# Editing a minibinder against a Hymenobacter DUF4142 protein

The target was a DUF4142 domain-containing protein from Hymenobacter, possibly just one domain of it.

Target sequence: MKTSFLTLTYVTALVAMSACSQDNTATTDTAAENVSNTDSGPMTMHVPDTSNTDVTTAAEARTAPPMLNGSTITGKDFVLKADQGGHNEIGLSKLALEKGVTGDVKAFATKMIDDHTKAGNELKVVAQKKNIALPGEMDPYHKSLYDQMSKMSGKQFEQAYVSQMVKDHQQTVDLLNGEIQAGSDPDVKAWAQKTLPVVQQHTTMAQHNEGMNM

Starting binder: QRSRFSRKELRRRLRRLRNSYGRRFDTLNRNFGKAEDRGDYGKALKIAKQMQRAIKSYRRARLSLLAQ

Here is the predicted structure of the unmutated complex.
């Protein structure tokens, strides 16, 4: 059984409605570089670009795989952070729906809830097998953001939401890559490998929405 | 330096650029869904990276057009 059919339909509708962009979403405080430039599929424009060069002058902050005590976050620590990450996106996306976002942003928020709920349920299965107790909630930083964003409305809310989704998903891509490259538990690594393309799609959709409507 | 296009011509060129990018993004995103439905996560990841490159290329082209 696949839920991705509905995902394709949502994503297509999202992109078709919005076509204007000028956003530099990579201006976060995280000073890391994106090193994954191995793909040069046939639909790439005319340059298989590995330089991460961007014509925008705003510093593009990219995150590296997060570290704990000099080591890449993997295993149990990865599972805990991944669980909170999913709840962060679900919580903020439910707030977006409460705020009455429309169009591409509404479809994006709905997709965040659906995809992160599915991934989170799959992570629960892995965690139970490993006797890992999951946090099952947003982290304190995102709880504070939720409270701040609850006081926003209209365009202010939408801009904050989409911008935060870009930041969060870029960080989650780095977290997933860390587990894939350095993790030693095959079940945890398999979950990360399955989840990475979905989170990468989320990142590009958030960047698309940020550029088209902001 | 200021743009040498009239405002009307600049808007027309920006619209054409946006529409071309939009069609490419739609196609890639649809193909991503197909790869995901087949469980081809390797191809899904490749397509997701192509989508990111398309956004970056569009943003670069837009800034270049605005700088004229």
């Amino acid at each position: 059984m696949k839920t991705s059919f509905l995902t394709l339909t949502y994503v297509t509708a999202l992109v078709a409605m919005s076509a204007c962009s000028q956003d530099n979403t990579a201006t976060t405080d995280t000073a890391a570089e994106n090193v994954s430039n191995t793909d040069s599929g046939p639909m790439t424009m005319h340059v298989p670009d590995t330089s991460n060069t961007d014509v925008t002058t705003a510093a593009e902050a990219r995150t590296a795989p997060p570290m704990l005590n000099g080591s890449t976050i993997t295993g149990k620590d990865f599972v805990l952070k991944a669980d909170q990450g999913g709840h962060n996106e679900i919580g903020l996306s439910k707030l977006a729906l409460e705020k009455g976002v429309t169009g591409d942003v509404k479809a994006f928020a709905t997709k965040m809830i659906d995809d992160h709920t599915k991934a989170g349920n799959e992570l629960k299965v892995v965690a139970q097998k490993k006797n890992i107790a999951l946090p099952g909630e947003m982290d304190p930083y995102h709880k504070s953001l939720y409270d701040q964003m609850s006081k926003m409305s209209g365009k202010q809310f939408e801009q904050a939401y989409v911008s935060q989704m870009v930041k969060d998903h870029q960080q989650t891509v780095d977290l997933l890559n860390g587990e894939i490259q350095a993790g030693s538990d095959p079940d945890v690594k398999a979950w990360a490998q399955k989840t990475l393309p979905v989170v990468q799609q989320h990142t590009t959709m958030a960047q698309h929405n940020e550029g088209m409507n902001m | 330096q200021r743009s040498r296009f009239s405002r009307k011509e600049l808007r027309r060129r920006l619209r054409r650029l946006r529409n071309s990018y939009g069609r490419r993004f739609d196609t890639l995103n649809r193909n991503f869904g197909k790869a995901e439905d087949r469980g081809d996560y390797g191809k899904a990841l490749k397509i997701a990276k192509q989508m990111q490159r398309a956004i970056k290329s569009y943003r670069r082209a837009r800034l270049s057009l605005l700088a004229q």

All structures here were computed models, and all binding outcomes were predictions drawn from them, not measurements.

## 1. K46H

Binder K46, in helix 2, had no lasting contact with the target. Its replacement left predicted binding unchanged, and the starting design remained the incumbent. Histidine found no partner either.

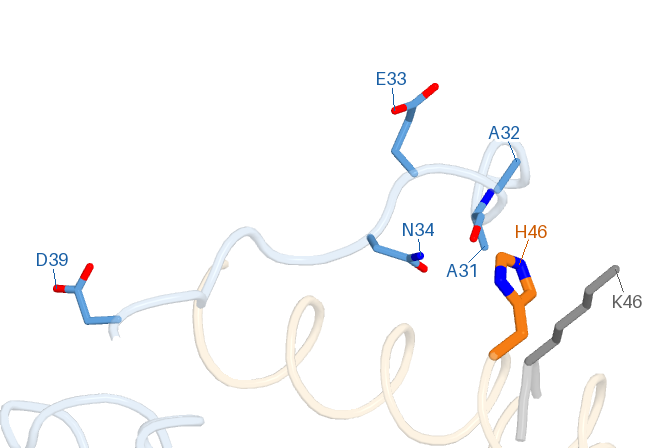
K46H near target A31 to N34 and D39, with the old side chain gray, the new one orange and target residues blue. Here and below, any dashes link polar atoms that lie close in one sampled model; some don't hold up in repeat predictions, and the text doesn't count them.

## 2. G22L, E36M, Q68N

In helix 1, G22 made no contact and E36 grazed target V198; terminal Q68 was free. The model suggested that these edits tightened binding, and the mutant became the incumbent. M36 lay against target P197 and V198, L22 brushed target H208, and N68 stayed free. Methionine plausibly suited that nonpolar patch better than a carboxylate, though the edits shared the credit.

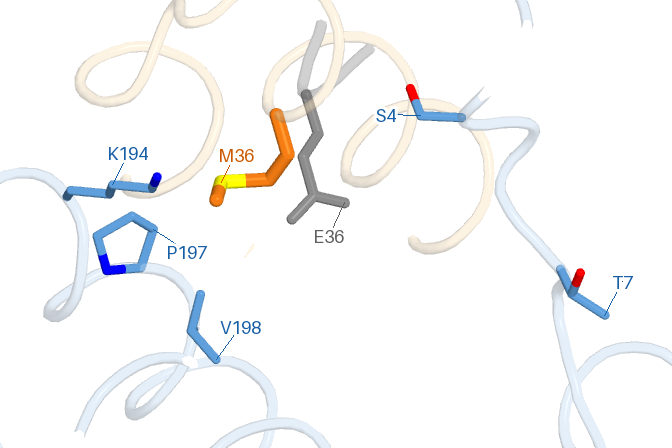
E36M with target K194, P197 and V198.

## 3. D26H, R60W

D26 in helix 1 skimmed target V11, while R60 in helix 2 engaged nothing. The pair moved predicted binding nowhere and was dropped. Neither new ring held onto the target, and binder R59 lost its salt bridge to target E210 at no evident net cost.

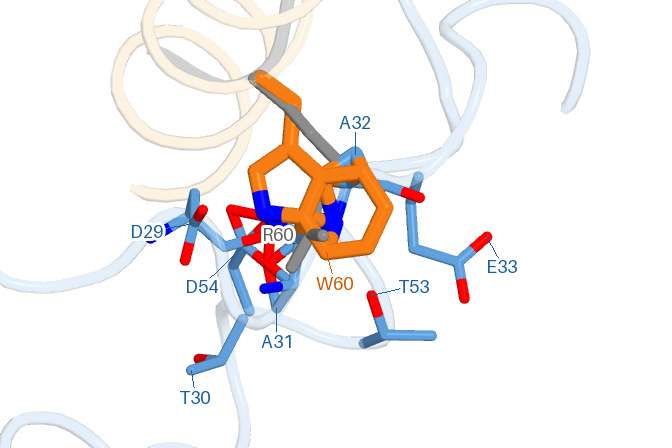
R60W near target D29 to E33, T53 and D54.

## 4. I55T, R59K

In helix 2, I55 rested against target Q207 and H208, while R59 bonded to Q207's backbone and paired with E210. This mutant likely ranked above the incumbent as a binder, and replaced it. T55 kept H208, and K59 kept the backbone hydrogen bond without the salt bridge. Binder M36 and Y41 picked up target V198 and Q193, respectively, so smaller side chains may have let the helices settle better.

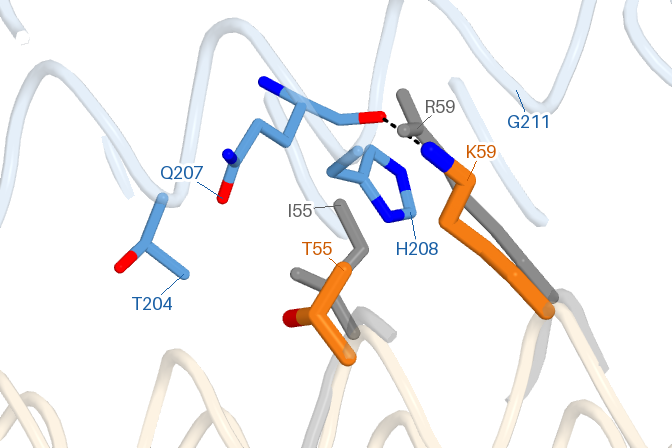
I55T and R59K with target T204, Q207, H208 and G211.

## 5. N29D, T55I

N29 in helix 1 hydrogen-bonded to target Q201, and T55 touched target H208. Predicted affinity fell below the incumbent's, so neither edit stayed. D29 kept the bond and I55 regained target Q207, so contacts did not explain the drop. The new charge, the restored bulk or both could have been responsible.

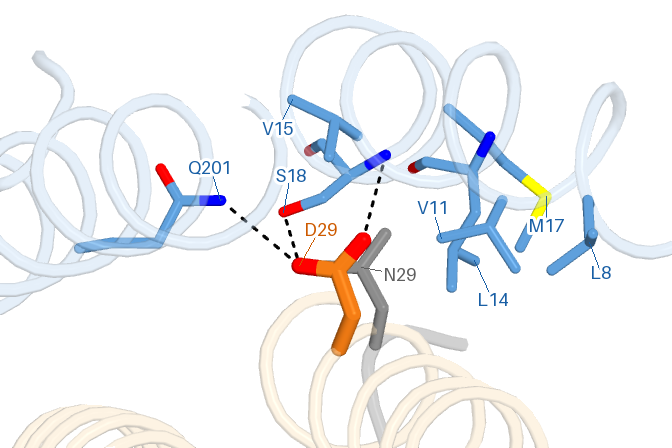
N29D with target V11, L14 and Q201.

## 6. D26E

D26 was by now clear of the target. Lengthening it brought no change in predicted binding, and the incumbent stood. Glutamate also went unpartnered, although binder F25 reached target L14.

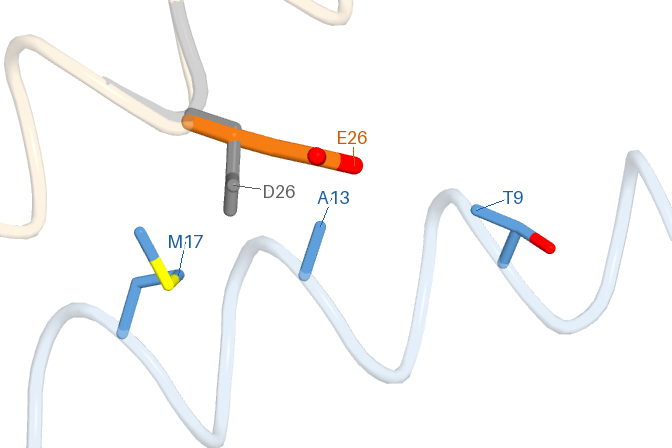
D26E near target T9, A13 and M17.

## 7. K56L

K56 in helix 2 had no persistent partner. Modeling indicated tighter binding with leucine, and this mutant took over as incumbent. L56 only brushed target Q207, but binder F25, T55 and K59 gained packing against target V11, T204 and Q207, respectively. The benefit was probably indirect, with helix-favoring leucine helping seat its neighbors.

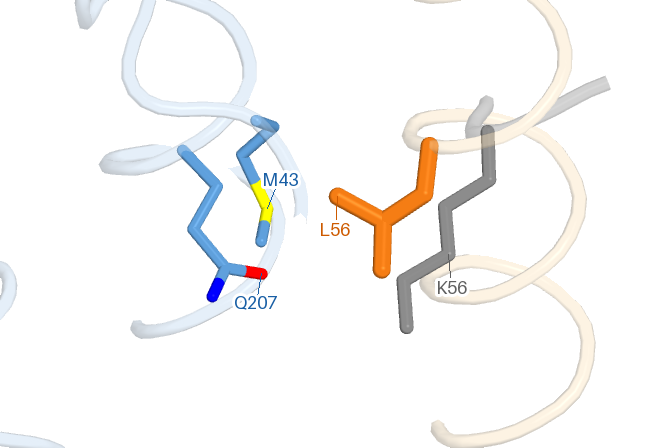
K56L with target M43 and Q207.

## 8. M36T

M36 covered target P197 and V198. Threonine pushed predicted binding downward and was discarded. It reached neither residue, and binder F25 traded target V11 for L14. This lone edit suggested that the patch needed a long nonpolar side chain.

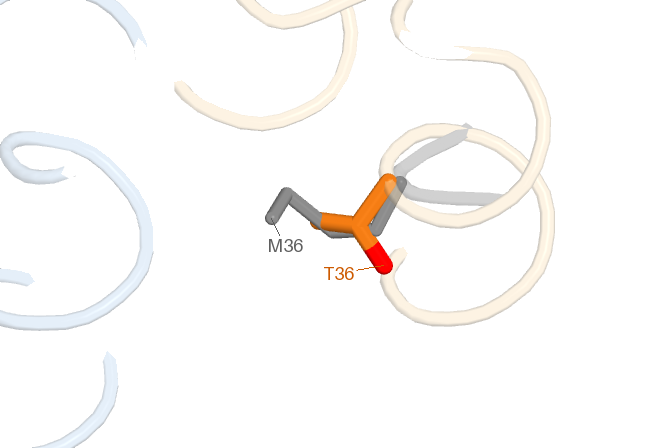
M36T, with no target residue near enough to draw.

## 9. N29Q, Q52K

N29 touched target V11 and hydrogen-bonded to Q201. Q52, in helix 2, bonded to target Q200 and Q207 and leaned on T204. The mutant likely ranked far below the incumbent and was set aside. The binder docked differently, with Q29 against target Y10 and A13 and K52 making only glancing contacts. Both amides' hydrogen bonds were gone, a plausible cause that could not be divided between the edits.

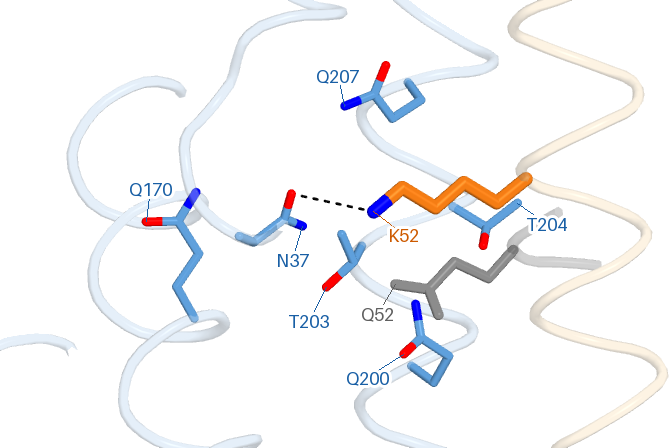
Q52K with target N37, Q200, T203, T204 and Q207.

## 10. L14K, Y21R, L45V

In helix 1, L14 was free, while Y21 lay against target H208 and hydrogen-bonded to it. L45 in helix 2 spanned target L196, P197 and Q200. Predicted affinity was greatly diminished, and the incumbent stayed. K14 and R21 engaged nothing, shorter V45 lost Q200, and binder Q52, T55 and K59 each lost an interaction. Removing the aromatic ring or shortening the leucine may have loosened the whole face.

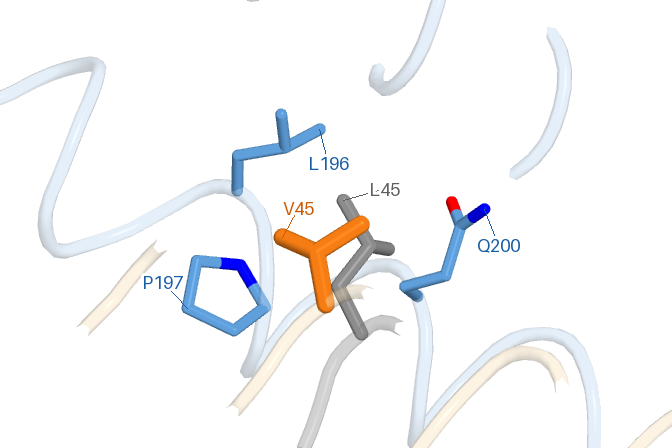
L45V with target L196, P197 and Q200.

## 11. L14F

Binder L14 lay outside the interface. The predicted result of enlarging it was no change, so leucine stayed. Phenylalanine made no lasting contact either.

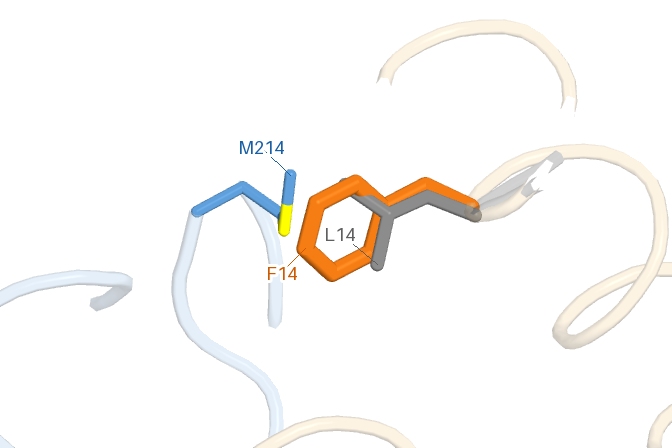
L14F near target M214.

## 12. F32W, Q52S, L56F

F32 in helix 1 sat against target P197 and Q201, Q52 bridged target Q200 and Q207, and L56 grazed Q207. The modeled complex pointed to looser binding, and the edits were dropped. W32 added target L6, V198 and a hydrogen bond to P197's backbone. However, S52 lost both hydrogen bonds, F56 had no partner, and binder T55 and K59 lost contacts. The helix 2 losses may have outweighed anything tryptophan offered.

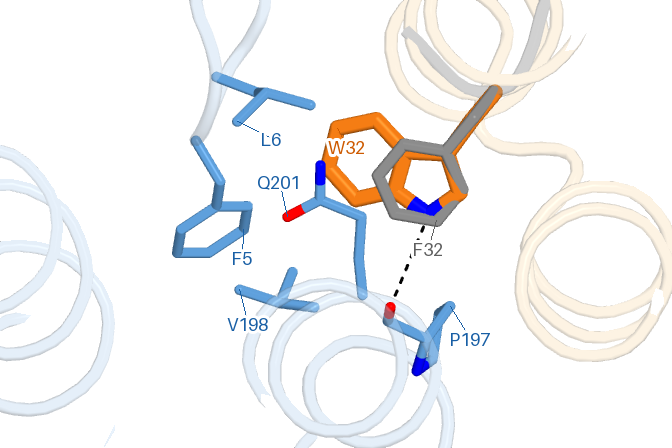
F32W with target L6, P197, V198 and Q201.

## 13. R18I, L56I, L66E

R18 in helix 1 and L66 in helix 2 were free, and L56 lightly met target Q207. These edits drove predicted binding sharply downward and were not kept. The binder adopted another orientation, with none of the new residues engaged. Contacts explained little, though two beta-branched isoleucines might have strained the helices.

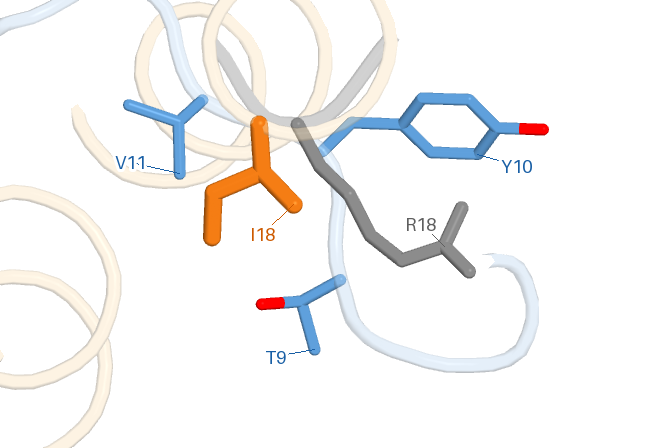
R18I near target T9, Y10 and V11.

## 14. R18K, D37G, Q52D

R18 and D37 in helix 1 had no target partners, while Q52 bonded to target Q200 and Q207. The mutant was expected to bind far less well than the incumbent, which remained. K18 and G37 stayed free, D52 bonded only to target T204, and binder T55 and K59 lost contacts. Aspartate seemed too short to bridge the glutamines, and glycine could also have weakened the helix.

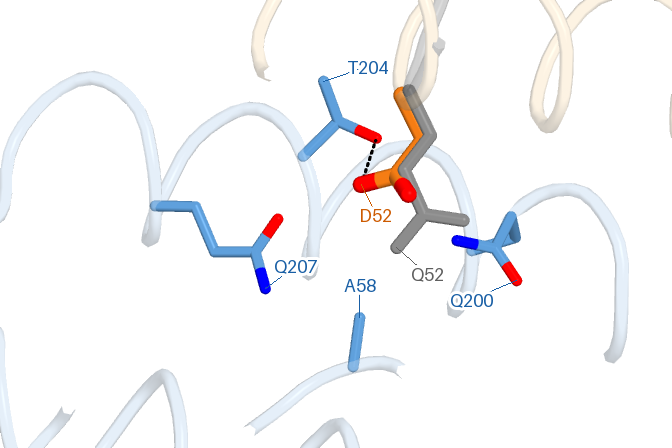
Q52D with target A58, Q200, T204 and Q207.

## 15. Q52D

Here only Q52, with its two hydrogen bonds and packing against target T204, was changed. Predicted affinity dropped steeply, leaving the incumbent in place. The binder sat differently, and D52 merely skimmed target Q200, T204 and Q207. This edit alone sufficed for a large loss, probably because aspartate lacks glutamine's reach and cannot donate hydrogen bonds when charged.

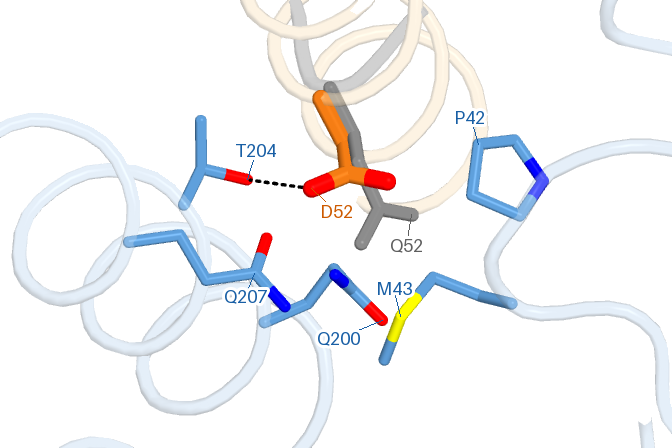
Q52D with target P42, M43, Q200, T204 and Q207.

## 16. L14Y, R15E

Neither L14 nor R15, early in helix 1, held the target. The computed outcome for binding was no change, and the incumbent was kept. Both replacements stayed off the interface, which probably explained why even a charge reversal was tolerated.

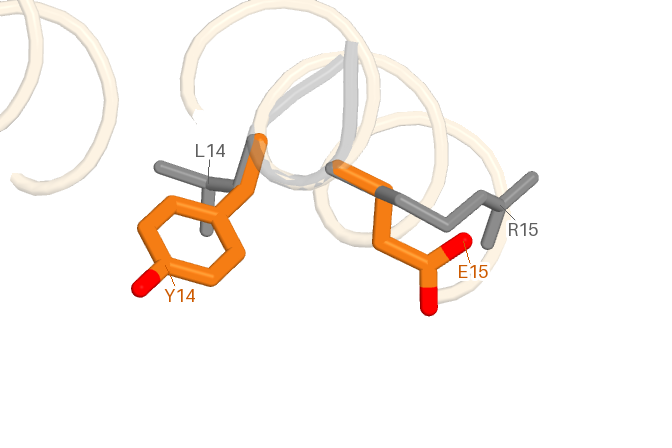
L14Y and R15E, with no target residue near enough to draw.

## 17. A44S

A44 in helix 2 nestled against target P197. The model suggested that serine did not alter binding, so alanine stayed. S44 kept the contact, apparently being small enough to fit.

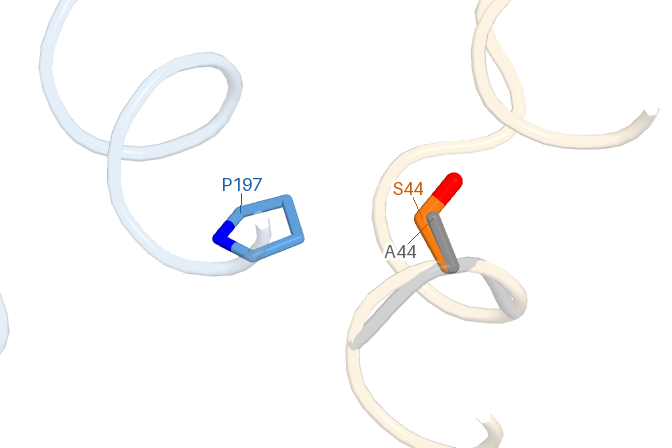
A44S with target P197.

## The final design

Mutant 7 was the best overall, carrying G22L, E36M, I55T, K56L, R59K and Q68N. It was predicted to bind far better than the start, with a confidently modeled interface.

Final binder: QRSRFSRKELRRRLRRLRNSYLRRFDTLNRNFGKAMDRGDYGKALKIAKQMQRATLSYKRARLSLLAN

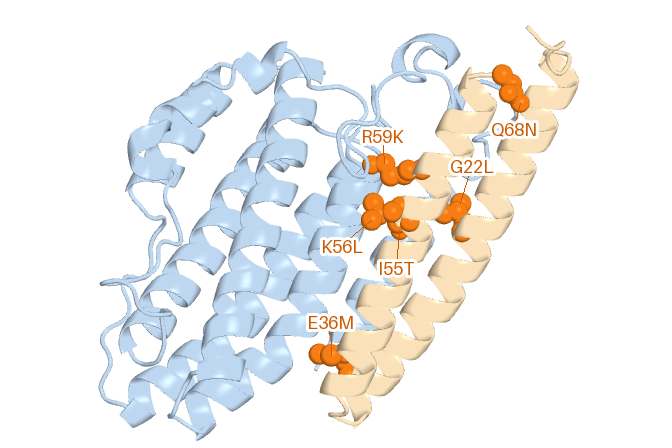
The final complex, with the target pale blue, the binder pale orange and side chains differing from the start as orange spheres.

## What the predictions favored

The favored binder laid two helices along target Q193 to H208. Around target L196 to V198, it offered nonpolar side chains at F32, M36 and L45, with small alanine or serine at 44. Along the polar stretch, it used neutral amides: binder N29 for target Q201, and especially binder Q52 for target Q200 and Q207. Farther along, binder Y21 and the compact T55 met target H208, while binder K59 bonded to the backbone of target Q207 and E210. Leucine beat lysine at binder 56, seemingly by supporting those neighbors.

The clearest things to avoid were aspartate at binder 52 and threonine at 36, each unfavorable alone. Other replacements at 52, and those at 21, 29, 32 and 45, lost only in combination, so their individual costs remained uncertain. Binder positions 14, 15, 26, 46 and 60 tolerated changes but offered no predicted gain.